The site on the antitoxin HicB posed a problem of mixed chemistry. A binder had to cover a nonpolar stretch of helix and an exposed tryptophan on a neighboring strand, while accommodating arginines at one end of the surface and acidic residues at the other. All structures and binding effects reported here came from computational prediction, and none was measured at the bench.

Target sequence: MAGMTSSNSNSNSKPKRRFEATARREGRWWIVTVDELQAVTQARSVREIDDMATGLVSALLDLEPDDIEVHVEVQLPSEVAEAWREAGRLREQADEASRQAAELSRRAVRSLVSEQRVTQVDAAALLGISQQRVHQLAH

Starting minibinder, 72 residues: MTKEELAEKYHKNFLEFAKERAEENPDYKYAYKQLKKGKYDKVIEKYADKFKDNKIFFFIFFLFLYKKLKKQ

Modelled complex:
Amino acid sequence: MAGMTSSNSNSNSKPKRRFEATARREGRWWIVTVDELQAVTQARSVREIDDMATGLVSALLDLEPDDIEVHVEVQLPSEVAEAWREAGRLREQADEASRQAAELSRRAVRSLVSEQRVTQVDAAALLGISQQRVHQLAH
Amino acid sequence: MTKEELAEKYHKNFLEFAKERAEENPDYKYAYKQLKKGKYDKVIEKYADKFKDNKIFFFIFFLFLYKKLKKQ
């Protein structure tokens, strides 16, 4: 199973020439730059960016679009990037807190039922949760 | 997308882009004026060397348009 990736087994894979591009908002345009080629082009919308970047490389090097792979980093305004990053951090913190609460809940129920030999009915009453929930956490 | 379709898209985008910037940038003003008259060789001649200086804001447009014209 270890060597079974689609990319390694693909008999039709032809090496593509790879390029990096950045796209930066300027006025109502996206300015697409491929520094390696010292070249720029313009896109009206985010959806056009990949096509315009590919076309830039294709035209300059006289390569077919199918032989080119361009990775475009779209640069967001700093306040947008900061807000998006902070939202991600908060979501990650919430997920970790949820996992910790679940682990502590399991630990508490198992201690009552298995170590203290409290019935599941009594454990539910003590913890203020349903008997079904006690069962889920004990098993 | 074919090279011809890309060339048409670049042509339309560039003319709009250059028109918007013509008042503020004499290079865009010159390019817009000459391309409206179909004088592509004049624009290519003036800016062909700019590619190496990473100051080429017309380059891909000129290259596509030049290649399209040579194929015709």

At the outset, the binder engaged through helix 1. Its K3 faced the target's acidic loop, its L6, K9 and Y10 lay along the target helix bearing M52 and G55, and its N13, E16, F17 and E20 surrounded target W29. Each candidate carried mutations made on the best binder so far, called the incumbent.

## Candidate 1: F51V/F59W

Neither binder F51, in a loop, nor F59, in helix 4, touched the target steadily. After F51V/F59W, the binder was predicted to hold on about as tightly as the incumbent. Neither replacement found a partner, which probably explained the indifference, and the starting design stayed.

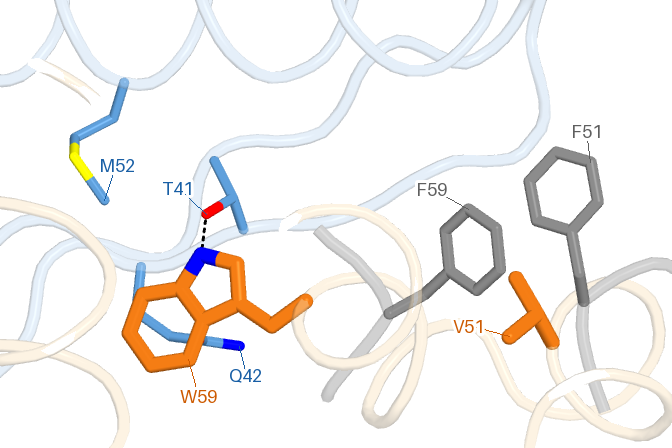
F51V/F59W near target T41, Q42 and M52, with the old binder laid onto the new pose; old side chains are gray, new ones orange and target residues blue. Only one of the repeated predictions is pictured each time, with dashes for its possible hydrogen bonds; the text goes by what most predictions agree on, which may be fewer bonds.

## Candidate 2: N13E/E16K

Binder N13 and E16 both leaned on target W29, and E16 formed salt bridges with target R28 and R44. Modelling placed N13E/E16K below the incumbent. No reliable binding arrangement emerged. A lysine facing arginines plausibly caused repulsion, although N13E could have contributed too.

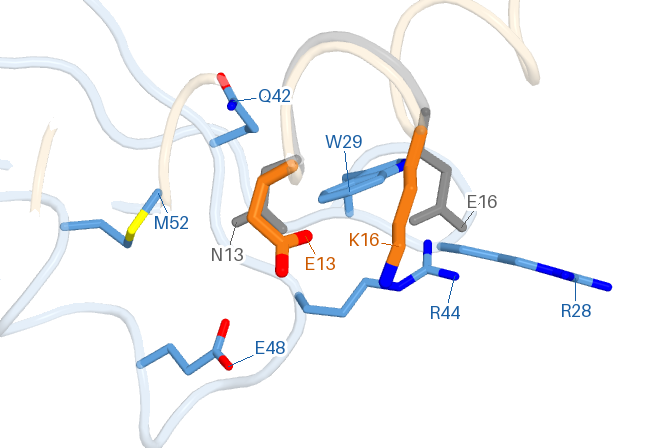
N13E/E16K amid target R28, W29, R44 and E48.

## Candidate 3: F51Y/I60N

Binder F51 and helix 4 residue I60 had no lasting target contacts. Under F51Y/I60N, the computed interface became neither stronger nor weaker, and the incumbent remained. The new residues were also unengaged. Elsewhere, binder L6 reached target P65 while binder E16 lost its bridge to target R28, changes that may have cancelled.

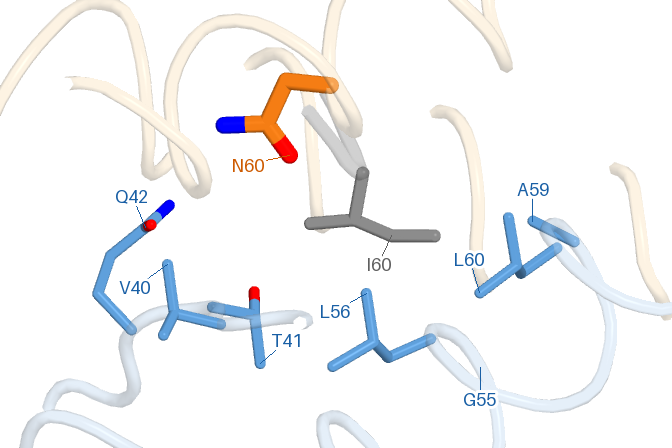
I60N near target V40, T41, L56 and L60.

## Candidate 4: E16G/R21P

In helix 1, binder E16 paired with the target arginines, while R21 only grazed target E26. The E16G/R21P mutations reduced predicted affinity, leaving the binder's placement uncertain. Glycine removed a carboxylate, and both glycine and proline tend to destabilize helices, so lost charge pairing and a disrupted helix were both possible causes.

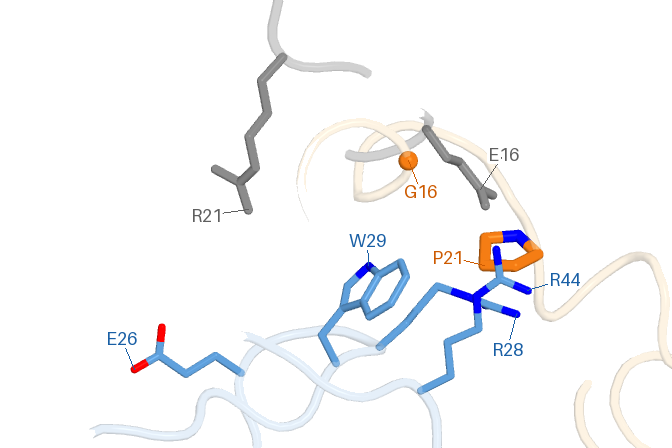
E16G/R21P beside target E26, R28, W29 and R44.

## Candidate 5: F17I/L63I

Binder F17 nestled against target W29, I31 and Q42, whereas binder L63, in helix 4, had no regular partner. I read the prediction for F17I/L63I as a loss for binding. The complex could not be modelled dependably. Isoleucine probably covered the patch less well than an aromatic ring, though the mutations were not separated.

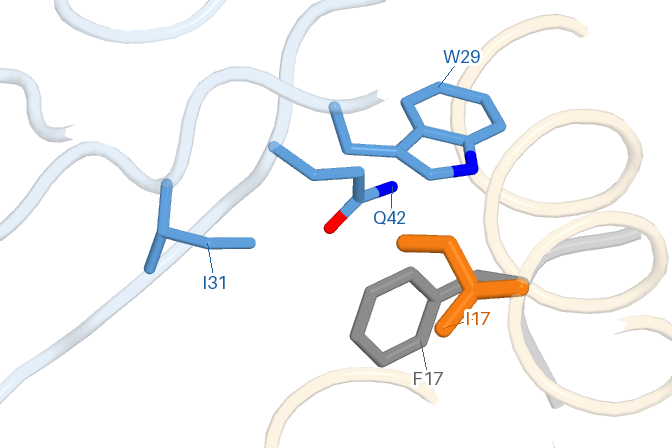
F17I against target W29, I31 and Q42.

## Candidate 6: L15I/F59Q

Neither binder L15, in helix 1, nor F59 engaged the target consistently. After L15I/F59Q, the binder was expected to hold on more tightly than the incumbent, and it took over that role.

The new side chains made no steady contacts either. However, binder L6 gained target P65, and binder N13 gained packing with target M52 and a hydrogen bond to the target Q42 backbone. An indirect adjustment of helix 1 seemed plausible, but neither mutation could be credited alone.

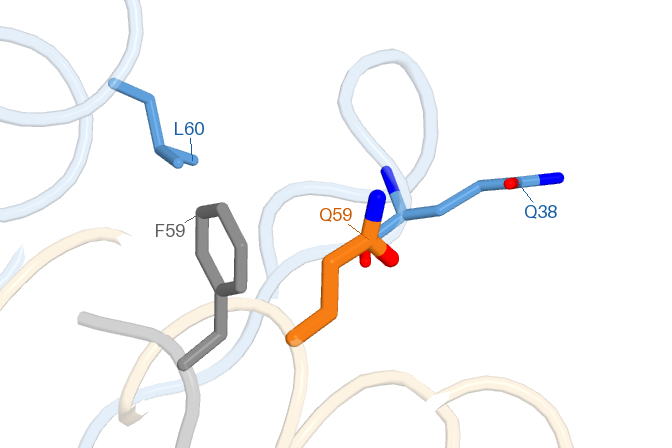
F59Q with target Q38 and L60.

## Candidate 7: Y10R/E20N

Binder Y10 rested on target T41 and M52, while binder E20 bridged to target R28 and hydrogen-bonded to W29. The prediction put Y10R/E20N far below the incumbent, with no trustworthy bound structure. Arginine likely brought charge into a largely nonpolar patch just as asparagine gave up a salt bridge.

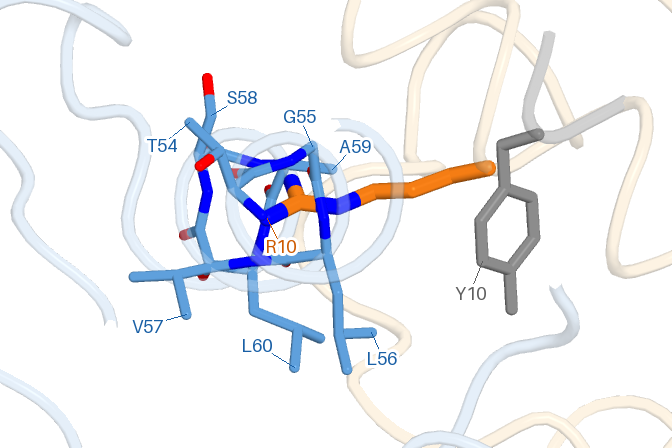
Y10R laid onto the earlier design's pose, by target G55, L56 and A59.

## Candidate 8: K3I/N13E

Binder K3 formed salt bridges with target D62 and E64. Binder N13 hydrogen-bonded to target R44, E48 and the Q42 backbone. Under K3I/N13E, the predicted interface became much weaker, and its geometry was unresolved. Besides the lost lysine pairing, glutamate lacked asparagine's hydrogen-bond donor and may have repelled target E48.

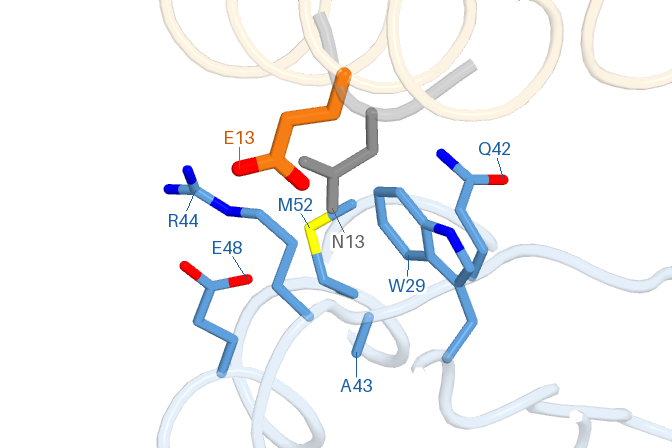
N13E among target W29, Q42, R44 and E48.

## Candidate 9: F14K/F64W

Binder F14, in helix 1, brushed target Q42, and F64, in helix 4, had no stable target contact. F14K/F64W lowered the computed affinity.

The new K14 hydrogen-bonded to the target V40 backbone, but binder L6 traded target G55 for T54, and binder Y10 traded target M52 for A59. Helix 1 may have shifted at a cost that the new bond did not repay.

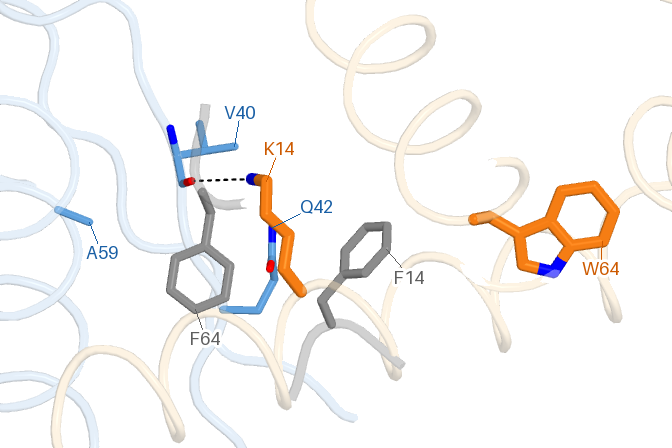
F14K/F64W near target V40, Q42 and A59.

## Candidate 10: K3T/R21H

Binder K3 lay against target E64 and P65 in addition to making its salt bridges, and binder R21 skimmed target E26 and W29. As I saw it, K3T/R21H was a predicted loss for binding. No convincing docking resulted. Removing positive charge near target acids may have mattered, but there were no contacts to show which mutation was responsible.

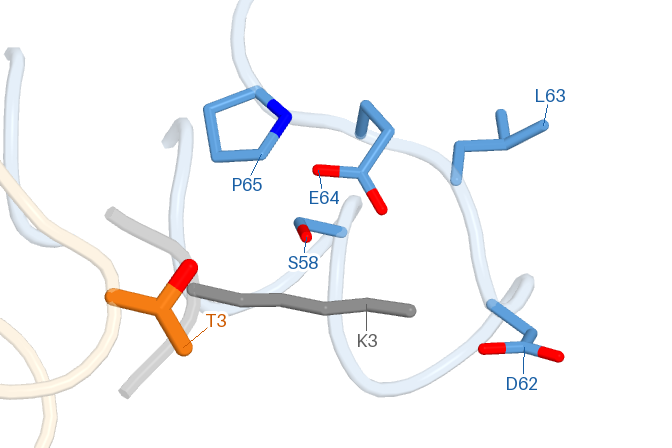
K3T beside target D62, E64 and P65.

## Candidate 11: K3D/E16I

Binder K3 met the acidic loop, and binder E16 touched target W29 and paired with R44. After K3D/E16I, the modelled binder held on far more loosely than the incumbent and had no settled position. Aspartate presumably faced like charges, while isoleucine could not pair with arginine, spoiling the match at both ends of the site.

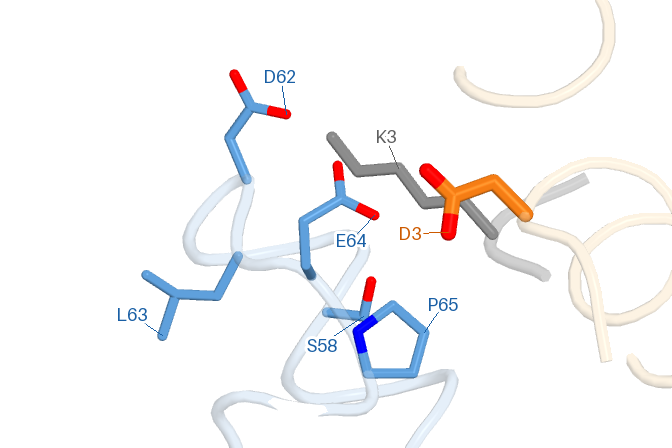
K3D laid onto the earlier design's pose, by target D62, E64 and P65.

## Candidate 12: N13I/L63V

Binder N13 made its hydrogen bonds while touching target W29 and M52; binder L63 had no persistent target contact. N13I/L63V ranked below the incumbent in the prediction, and the new contacts could not be assigned. Isoleucine's side chain cannot hydrogen-bond, suggesting that nonpolar packing alone was insufficient at position 13.

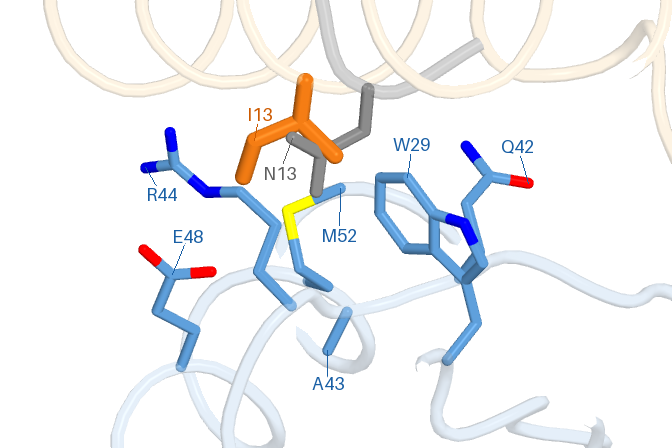
N13I among target W29, Q42, R44, E48 and M52.

## Candidate 13: F17L/E20Y

Binder F17 and E20 both contacted target W29, with E20 also bridging to target R28. Under F17L/E20Y, the computed interface weakened greatly and lacked a credible arrangement. Losing the ring at position 17 and the charge at position 20 probably undermined the same region together.

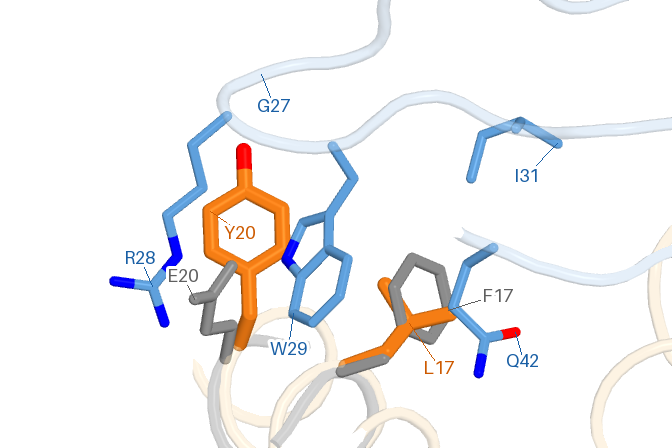
F17L/E20Y around target R28, W29, I31 and Q42.

## Candidate 14: I60L/K67L

Binder I60 and K67, both in helix 4, had no sustained target contacts. I60L/K67L was neutral for predicted affinity and was not kept. The leucine at position 60 only just reached target V40 and the other found no partner, apparently too little to matter.

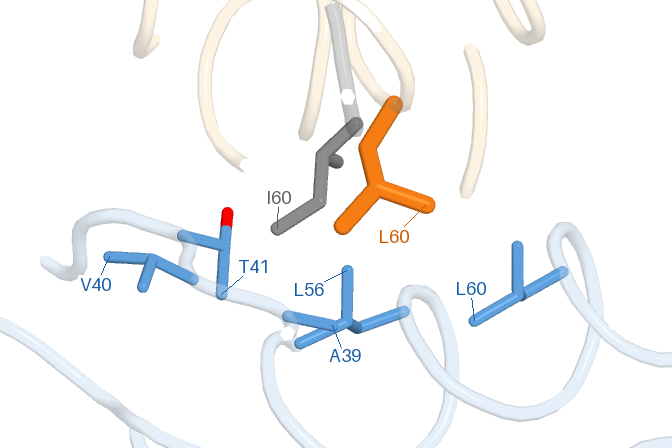
I60L near target A39, V40, T41 and L56.

## Candidate 15: K3G/L6F

Binder K3 paired with target D62 and E64, while binder L6 touched target D51, G55 and P65. To my eye, the prediction made K3G/L6F a non-event for binding, and the incumbent stood.

G3 lost the lysine's contacts, F6 settled on target M52 and G55, and binder N13 let go of target M52. Either the larger ring compensated, or the lysine's salt bridges mattered less than the earlier paired mutations had implied.

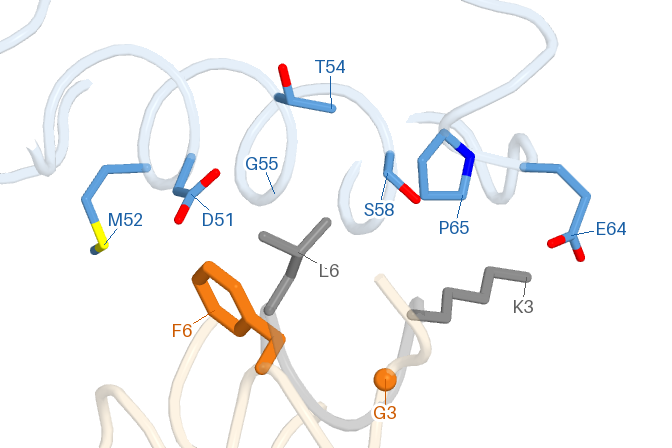
K3G/L6F with target M52, G55, E64 and P65.

## Candidate 16: N13E/F17T

Binder N13 and F17, a helical turn apart, both engaged target W29 and Q42. After N13E/F17T, the binder was predicted to grip far more loosely than the incumbent. No clear binding mode remained. The pair likely disturbed the hydrogen-bond network while stripping away the aromatic cover beside it.

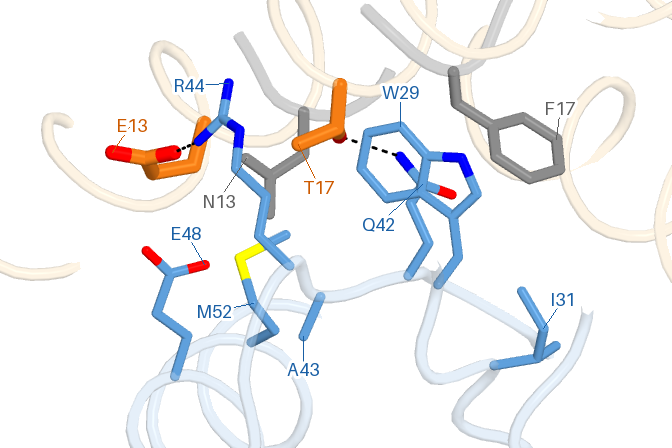
N13E/F17T facing target W29, I31, Q42 and E48.

## Candidate 17: Y10M/F58R

Binder Y10 sat on target T41 and M52, and F58, in helix 4, had no steady partner. Modelling placed Y10M/F58R far above the incumbent, and both mutations were carried forward.

M10 fitted against target M52, G55 and L56. R58 lay along target Q38, hydrogen-bonded to its backbone, and made a backbone-to-backbone hydrogen bond with target V40. Binder L6 gained target T54, while binder K9 lost a salt bridge to target D51 and binder N13 lost target M52. Flexible methionine may have suited the nonpolar patch while R58 secured the strand edge, but their shares were unknown.

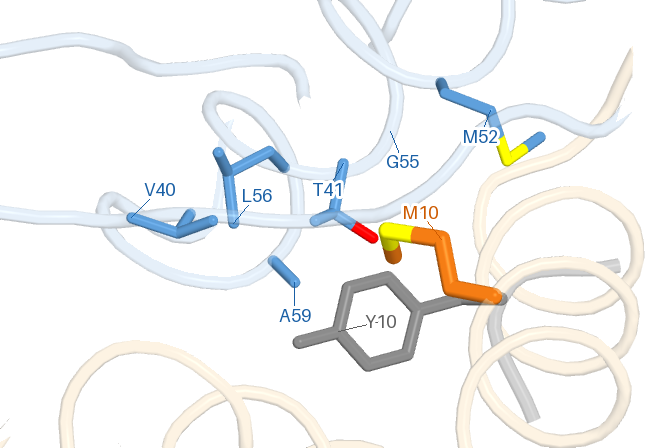
Y10M against target T41, M52, G55 and L56.

## Candidate 18: H11Y/E20D

Binder H11, in helix 1, made no regular target contact, while E20 bridged to target R28 and hydrogen-bonded to W29. Under H11Y/E20D, the predicted interface became stronger, making this the incumbent.

D20 retained both polar interactions, and Y11 remained unengaged. Binder R21 gained a salt bridge with target E26, while binder L6 lost target T54. The shorter acid may have drawn this end of the helix closer, although an indirect effect of Y11 was also possible.

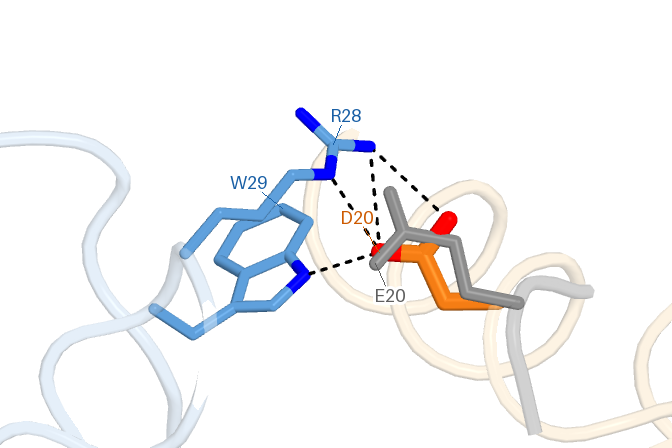
E20D beside target R28 and W29.

## What the predictions favored

The best design carried Y10M/H11Y/L15I/E20D/F58R/Q59 in place of the starting residues, the last arising from F59Q. Its interface was confidently modelled, and its predicted binding was far better than the start's.

Final sequence: MTKEELAEKMYKNFIEFAKDRAEENPDYKYAYKQLKKGKYDKVIEKYADKFKDNKIFRQIFFLFLYKKLKKQ

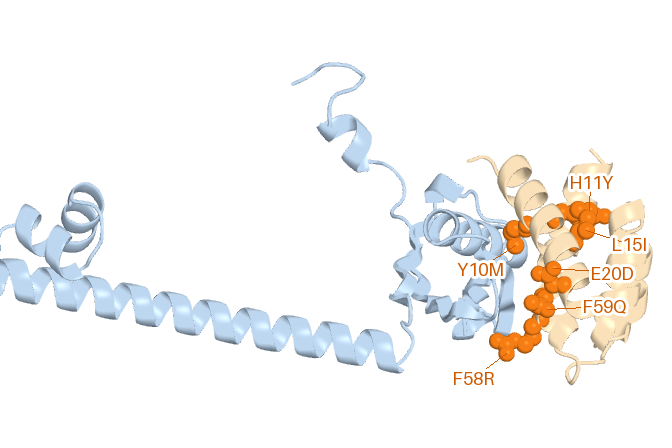
The final complex, with the target pale blue, the binder pale orange and side chains that differ from the start as orange spheres.

Along binder helix 1, the predictions favored nonpolar side chains at positions 6 and 10 against the target helix, a hydrogen-bonding asparagine at 13, and phenylalanine at 17 beside target W29. Acids at 16 and 20 matched the target arginines. Binder K3, K9 and R21 met target acids, though K3 was dispensable alongside L6F.

Helix 4 extended the final interface: binder R58 and Q59 offered polar groups to the target strand from Q38 to Q42, binder F61 and L65 covered target L60 and A59, and binder K68 paired with target D62.

Because mutations came in pairs, each single-position lesson remained an inference. The predictions disfavored candidates with positive charge at binder position 10, 14 or 16, an acid at 3 or 13, isoleucine at 13, a smaller nonaromatic residue at 17, a neutral residue at 16 or 20, or helix breakers late in helix 1.